# Nanobody mutations against a Burkholderia head-tail connector protein

Target sequence: MRDERAGIVIDLTRAKLQCRVDGDEEDALIEGYIGAARIGVEKYLKRKLYDTPEALAAADDPSGLVVDDAHEHAMLLLIGEWYAHRESSGPATGELPHAVTWLISSDRFYTV

Starting nanobody (VHH): EVQLVESGGGLVQAGGSLRLSCVASGIDVDDSVLAWYRQPPGNERDWVATILDDITSYADSVKGRFTVSRDNAKNTLYLQMNSLEPEDTATYYCWDPDNNIWGQGTLVTVSS

This is the structural model for those sequences.
Amino acid sequence: MRDERAGIVIDLTRAKLQCRVDGDEEDALIEGYIGAARIGVEKYLKRKLYDTPEALAAADDPSGLVVDDAHEHAMLLLIGEWYAHRESSGPATGELPHAVTWLISSDRFYTV
Amino acid sequence: EVQLVESGGGLVQAGGSLRLSCVASGIDVDDSVLAWYRQPPGNERDWVATILDDITSYADSVKGRFTVSRDNAKNTLYLQMNSLEPEDTATYYCWDPDNNIWGQGTLVTVSS
Repeated sequence: MRDERAGIVIDLTRAKLQCRVDGDEEDALIEGYIGAARIGVEKYLKRKLYDTPEALAAADDPSGLVVDDAHEHAMLLLIGEWYAHRESSGPATGELPHAVTWLISSDRFYTV
Repeated sequence: EVQLVESGGGLVQAGGSLRLSCVASGIDVDDSVLAWYRQPPGNERDWVATILDDITSYADSVKGRFTVSRDNAKNTLYLQMNSLEPEDTATYYCWDPDNNIWGQGTLVTVSS
């Protein structure tokens, strides 16, 4: 569990479609967004995401979830938001987009 | 107000080592997703590493040579860079995806 997590839920092709990017010059930028999106969703949920039911079972993680379409869509929304504002330096709100929280808040694990 | 300030860049010879710092304010580094990116001259920003809690991930080009860590008492994120190569020459930025805030960057030049 403390090691690097396996897999990328959103592949580069899907992320580039979300961002409406045709070229490959920004692939390394967008790859970082893909990783951050997974971690950001897991942080919001306070739960780890697993690619398959078999991976979840093997991890023996009682708070873990198998990734689903809502989690994937939330990740794509984050990637698109960061890409759209990649040149911005204005004040941040510190809040996830409303569409993201609408999709995944029911899966959130509350520890206190 | 979230603010990230990088430092520690400089001129170093190939094979050398350098440690970069990113001092955060307005967030707690121990409760945040944070990342390092780098921008080689004339190129786009490339993802380098990401950290949340005990979870770290690295771009393939830096695995085994770079280590991300943090000092919660100083609210500071570090990037230890070893076995530096001329291709590591870039402006290095830290990034807070939750707030979509970037630091101003610190220049690292690796000479042969």

The site covered helical target residues, including Ala36, Ile39, Lys43 and Trp82, and nearby loops. The nanobody's CDR1 and CDR2 met target Ile39, its CDR3 lay against target Trp82, and its framework reached target Ala28 and Leu29.

All structures and binding changes were predicted computationally, and none was confirmed by measurement. Numbering is sequential along each chain, and "the baseline" means the best design at that point.

## p.Leu52Val

Predicted affinity following p.Leu52Val turned out lower. In CDR2, Leu52 had rested against target Ile39. Shorter valine may have reached it poorly, but the mutant could not be placed reliably.

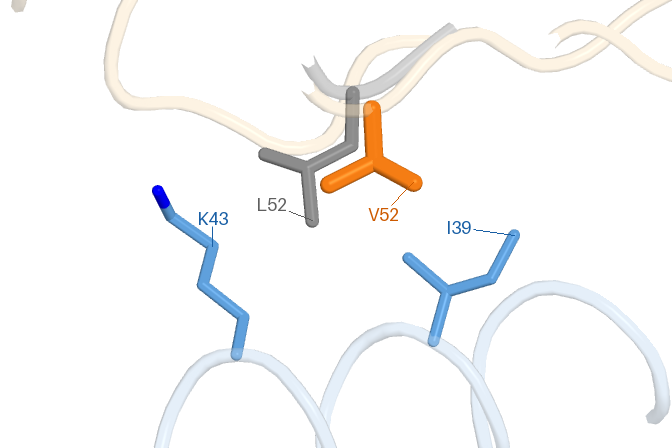
Position 52 in p.Leu52Val beside target Ile39 and Lys43, with the old side chain gray, the new orange and target residues blue. In every panel, a dashed line is a polar contact in that particular model; the text goes by what most predictions agree on, which may be fewer bonds.

## p.Ile55Leu, p.Pro97Leu, p.Asn99Leu

This mutant was predicted to bind more weakly than the baseline. CDR2's Ile55 had only grazed the target, whereas CDR3's Pro97 had contacted target Ala36 and Trp82, and Asn99 had hydrogen-bonded to the target's Gly94 backbone. Leucine lacks asparagine's polar group, but no mutation was isolated and no dependable pose emerged.

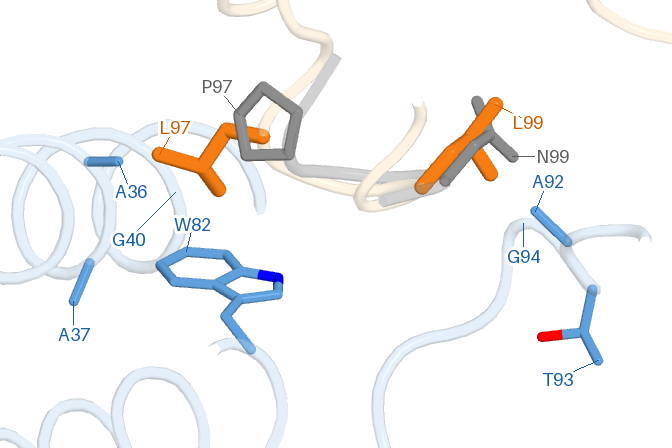
p.Pro97Leu and p.Asn99Leu laid onto the earlier pose, near target Trp82 and Gly94.

## p.Leu52Ile

Benchmarked against the baseline, p.Leu52Ile ranked lower for predicted binding, and its placement was uncertain. Like valine, isoleucine branches close to the backbone, which perhaps fitted target Ile39 less well than leucine.

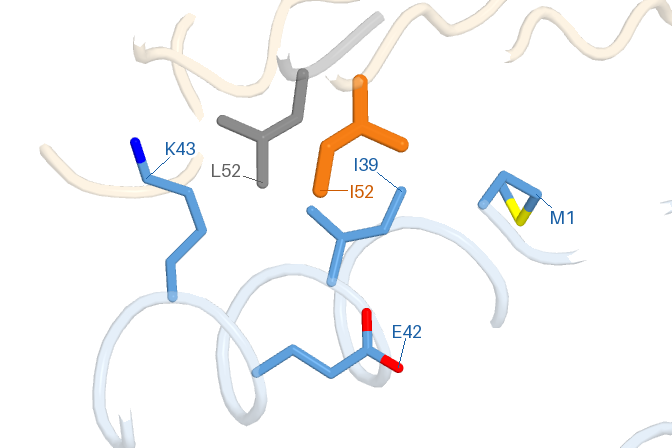
p.Leu52Ile beside target Ile39, Glu42 and Lys43.

## p.Asn100Asp

Computed affinity following p.Asn100Asp was lower. CDR3's Asn100 had leaned on target Trp82. Aspartate added charge without adding reach, but with no trustworthy pose the cause stayed unclear.

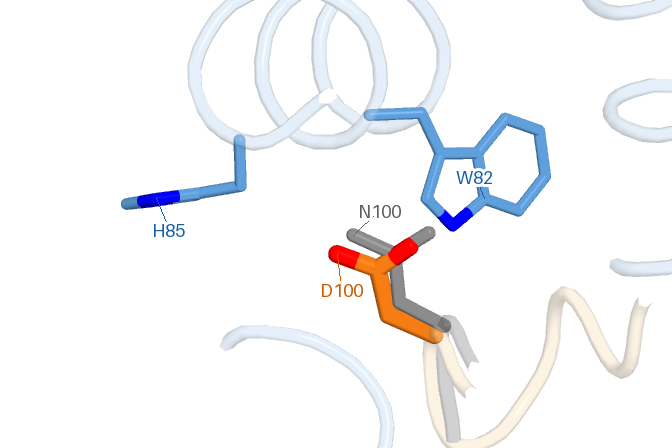
p.Asn100Asp beside target Trp82 and His85.

## p.Leu52Asp

Against the baseline, p.Leu52Asp was predicted to bind tighter, and it was carried forward. Asp52 kept the contact with target Ile39 and added a salt bridge to target Lys43. That lysine also gained a bridge to binder Asp53 and contact with binder Val33, while losing its bonds to binder Asp31 and Asp98. Binder Trp47 additionally met target Glu31. An acid probably suited this spot because a positive charge bordered the hydrophobic patch.

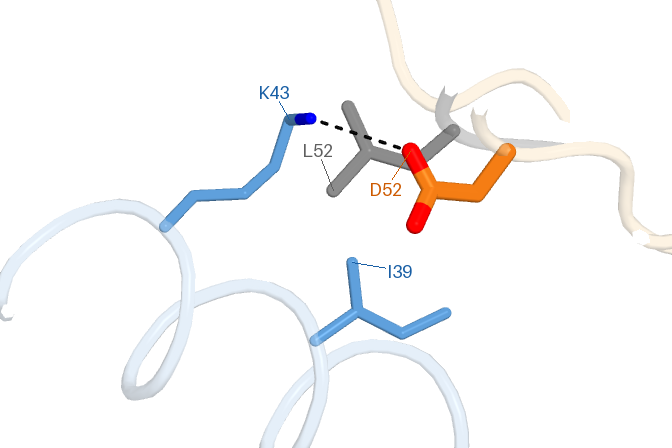
p.Leu52Asp beside target Ile39 and Lys43.

## p.Asp52Leu, p.Pro97Leu, p.Asn100Asp

Compared with the new baseline, this mutant ranked far lower for predicted binding and had no reliable pose. It removed the acid paired with target Lys43 and altered two CDR3 residues touching target Trp82, so either region could have contributed.

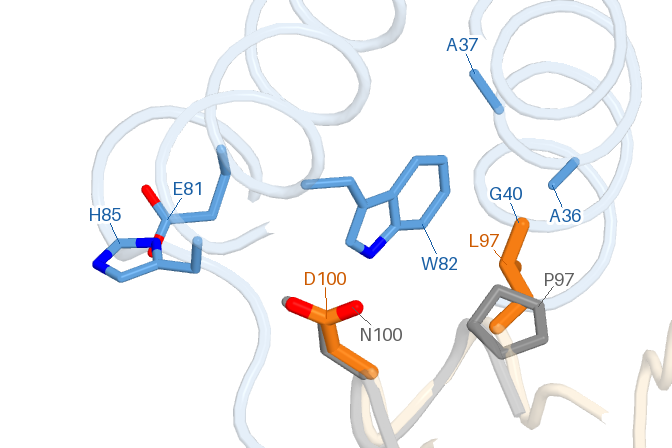
p.Asn100Asp and p.Pro97Leu laid onto the earlier pose, near target Ala36, Trp82 and His85.

## p.Asp52Ile, p.Asp98Glu, p.Ile101Leu

Predicted affinity following these mutations was much lower, and the complex was unresolved. In CDR3, Asp98 had brushed target Gly94 and Ile101 had contacted target Ala92. Both replacements were conservative, making the loss of Asp52's charge a plausible but unisolated cause.

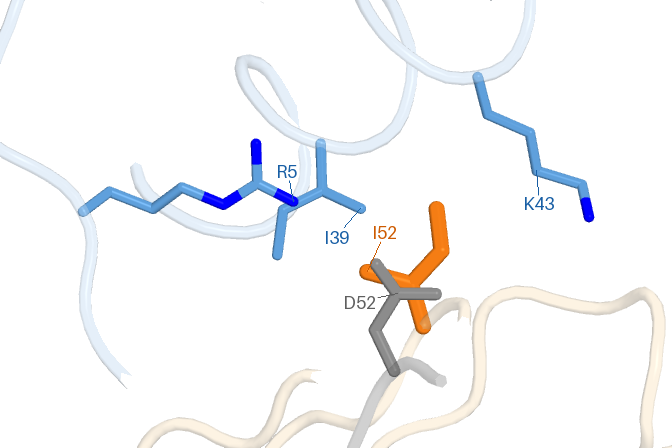
p.Asp52Ile beside target Arg5, Ile39 and Lys43.

## p.Asp53Glu, p.Pro97Tyr, p.Asn100Gln

This mutant was expected to bind far more weakly than the baseline. It lengthened a CDR2 acid bridging to target Lys43 and enlarged two residues against target Trp82. Crowding was possible, though no convincing pose was available to show it.

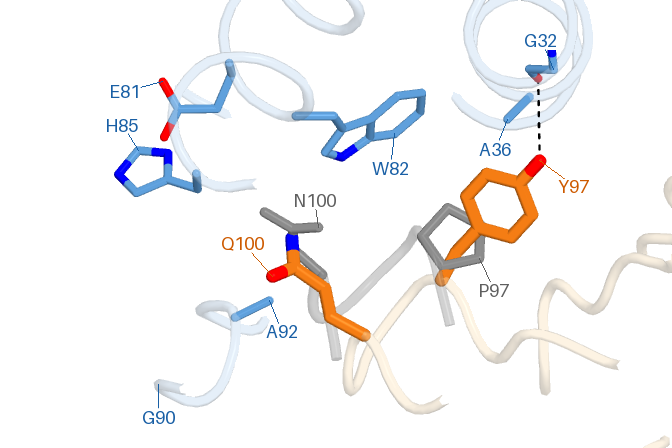
p.Pro97Tyr and p.Asn100Gln near target Ala36, Trp82 and His85.

## p.Tyr58Asp, p.Asn99Thr, p.Asn100Glu

Benchmarked against the baseline, this mutant ranked higher for predicted binding, and all three mutations were kept. CDR2 position 58 made no stable contact before or after. Thr99 settled against target Gly94, which Asn99 had by then only skimmed, and binder Asp52 gained packing against target Lys43.

Glu100 retained target Trp82, extended to target Glu81 and hydrogen-bonded to target His85. Its length may have offered what aspartate could not, despite the like charge of Glu81. However, equally long glutamine had appeared in a lower-ranked combination, and no single mutation could be credited.

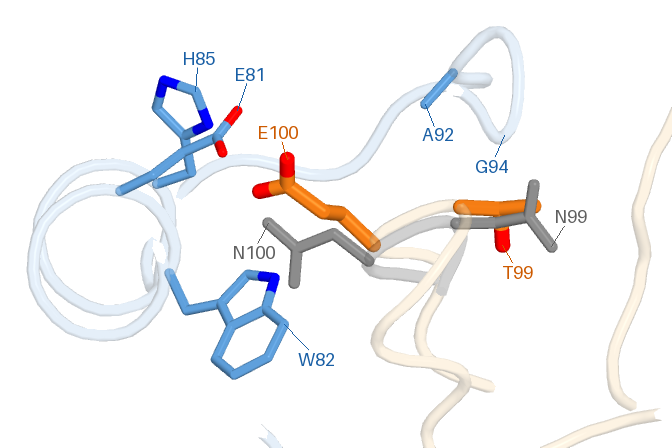
p.Asn100Glu and p.Asn99Thr near target Glu81, Trp82, His85 and Gly94.

## p.Asp31Ser, p.Asp52Phe, p.Ile101Leu

Modelled affinity following these mutations fell far below the new baseline's, with no credible docking. CDR1's Asp31 had been marginally touching target Lys43, Asp52 had bridged to it, and Ile101 had lain against target Gly90 and Pro91. Removing two acids near the lysine may have mattered, although the effects were inseparable.

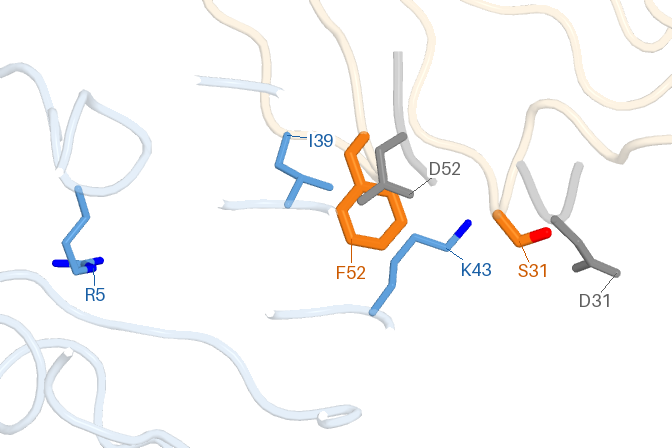
p.Asp52Phe and p.Asp31Ser near target Ile39 and Lys43.

## p.Thr99Glu

Against the baseline, p.Thr99Glu was predicted to bind much more weakly. Threonine had fitted against target Gly94, whereas glutamate only skimmed target Gly90, Ala92 and Gly94. These small, uncharged loop residues probably offered a long acid little in return for shedding water.

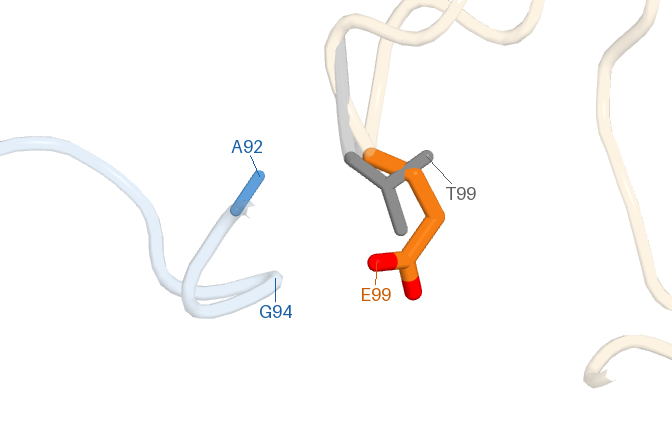
p.Thr99Glu beside target Ala92 and Gly94.

## p.Pro97Phe

Relative to the baseline, p.Pro97Phe ranked far lower for predicted binding, and the nanobody adopted a different pose. Phenylalanine touched target Gly32, Tyr33, Ala36 and Pro91, but lost proline's packing and backbone hydrogen bond with target Trp82. Proline's compact, rigid ring probably held CDR3 in place, consistent with the earlier leucine and tyrosine combinations.

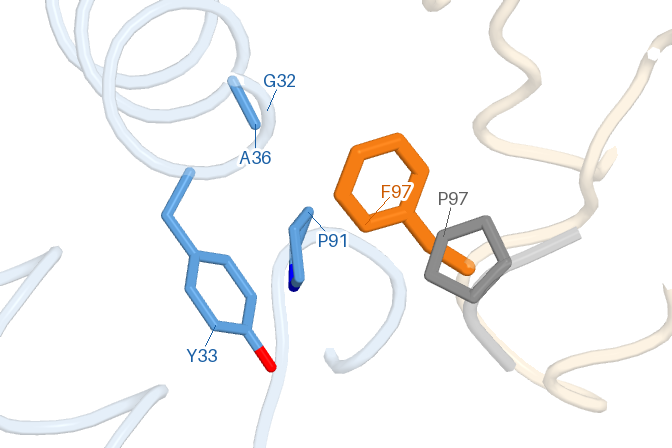
p.Pro97Phe near target Gly32, Tyr33, Ala36 and Pro91, with the old binder laid onto the new pose.

## p.Thr56Phe

Predicted affinity following p.Thr56Phe turned out higher, and this mutant became the baseline. CDR2's Thr56 had made no lasting contact. Phe56 lay against target Met1 and Arg2 and formed backbone-to-backbone hydrogen bonds with target Met1 and Asp3. Its broad ring may have steadied the target's N-terminus for that pairing, outweighing lost packing between binder Asp52 and target Lys43, and between binder Ile101 and target Pro91.

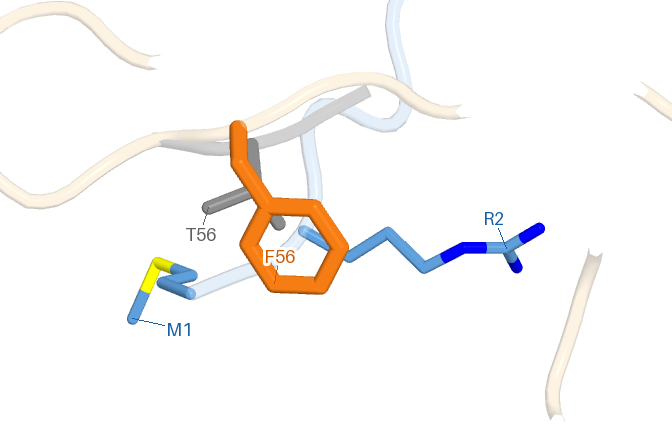
p.Thr56Phe beside target Met1 and Arg2.

## p.Asp52Trp, p.Ile55Leu, p.Ser57Ala

This mutant was computed to bind far more weakly than the new baseline and could not be positioned with confidence. Binder Ile55 had rested on target Asp3, which Ser57 had grazed. Bulky tryptophan could not replace Asp52's salt bridge to target Lys43, but either accompanying CDR2 mutation might also have contributed.

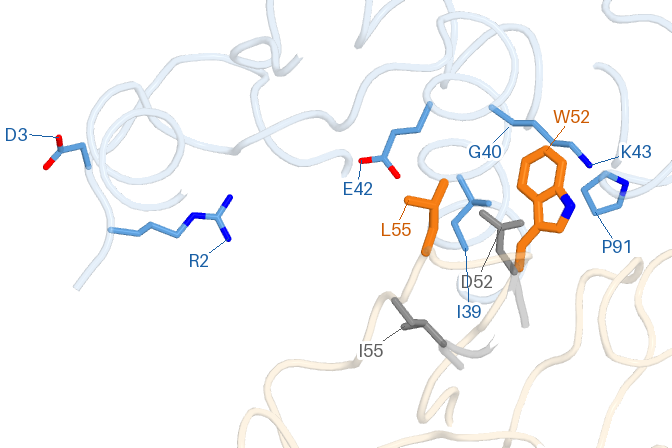
p.Asp52Trp and p.Ile55Leu near target Asp3, Ile39 and Lys43.

## p.Thr50Ile

Benchmarked against the baseline, p.Thr50Ile ranked much lower for predicted binding. CDR2's Thr50 had scarcely reached target Ile39. Isoleucine packed against both target Ala36 and Ile39, while binder Trp47 lost target Glu31. These contacts did not explain so large a drop.

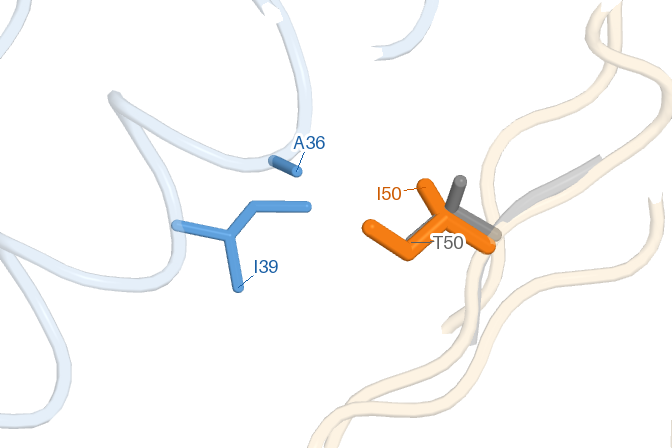
p.Thr50Ile beside target Ala36 and Ile39.

## p.Asp52Glu

Predicted affinity following p.Asp52Glu was essentially unchanged, so Asp52 stayed. Glutamate kept target Ile39 but lost the bridge to target Lys43, and binder Pro97 lost target Ala36. Binder Asp31 gained a salt bridge and backbone hydrogen bond to Lys43, suggesting that another acid could compensate.

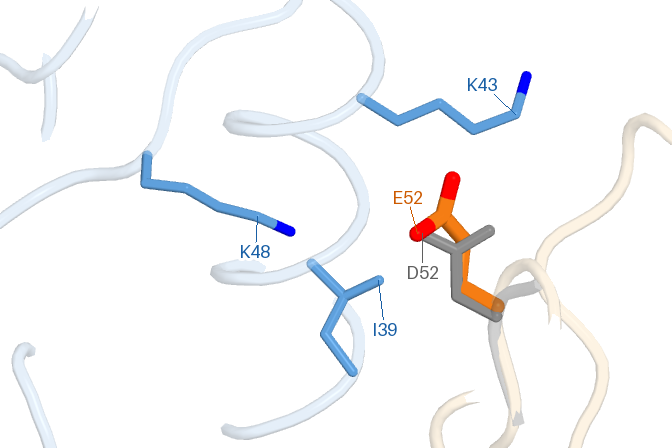
p.Asp52Glu beside target Ile39, Lys43 and Lys48.

## Final design

The best design carried p.Leu52Asp, p.Thr56Phe, p.Tyr58Asp, p.Asn99Thr and p.Asn100Glu. It ranked far above the start for predicted binding, with moderate confidence in its interface. In this model, binder Asp58 also formed a salt bridge with target Arg2.

Final sequence: EVQLVESGGGLVQAGGSLRLSCVASGIDVDDSVLAWYRQPPGNERDWVATIDDDIFSDADSVKGRFTVSRDNAKNTLYLQMNSLEPEDTATYYCWDPDTEIWGQGTLVTVSS

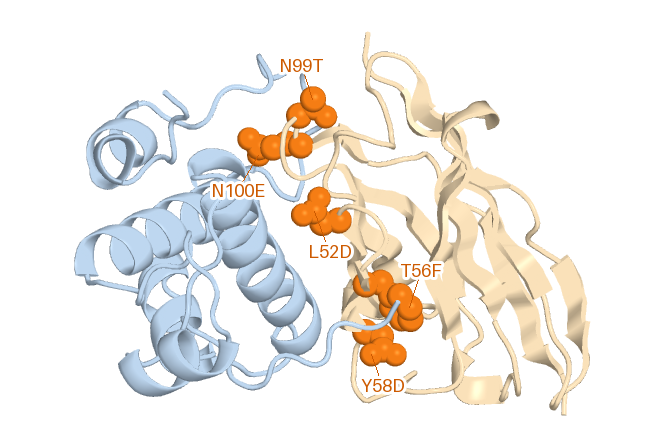
The final complex, with the target pale blue, the binder pale orange and side chains differing from the start as orange spheres.

## What this target wants from a binder

The predictions favored an acid at binder position 52, beside target Ile39 and Lys43, with aspartate and glutamate about equal. They also favored phenylalanine at 56 against the target's N-terminus and proline at 97 against target Trp82. Asp58, compact Thr99 and Glu100, which reached target His85, were supported only as a group. Binder Val33, Tyr37, Arg45, Trp47 and Trp95 carried much of the remaining interface but were never varied.

The predictions disfavored hydrophobic residues at binder position 52, larger side chains at 97, isoleucine at 50, glutamate at 99 and aspartate at 100. Extra hydrophobic contact alone did not reliably improve predicted binding.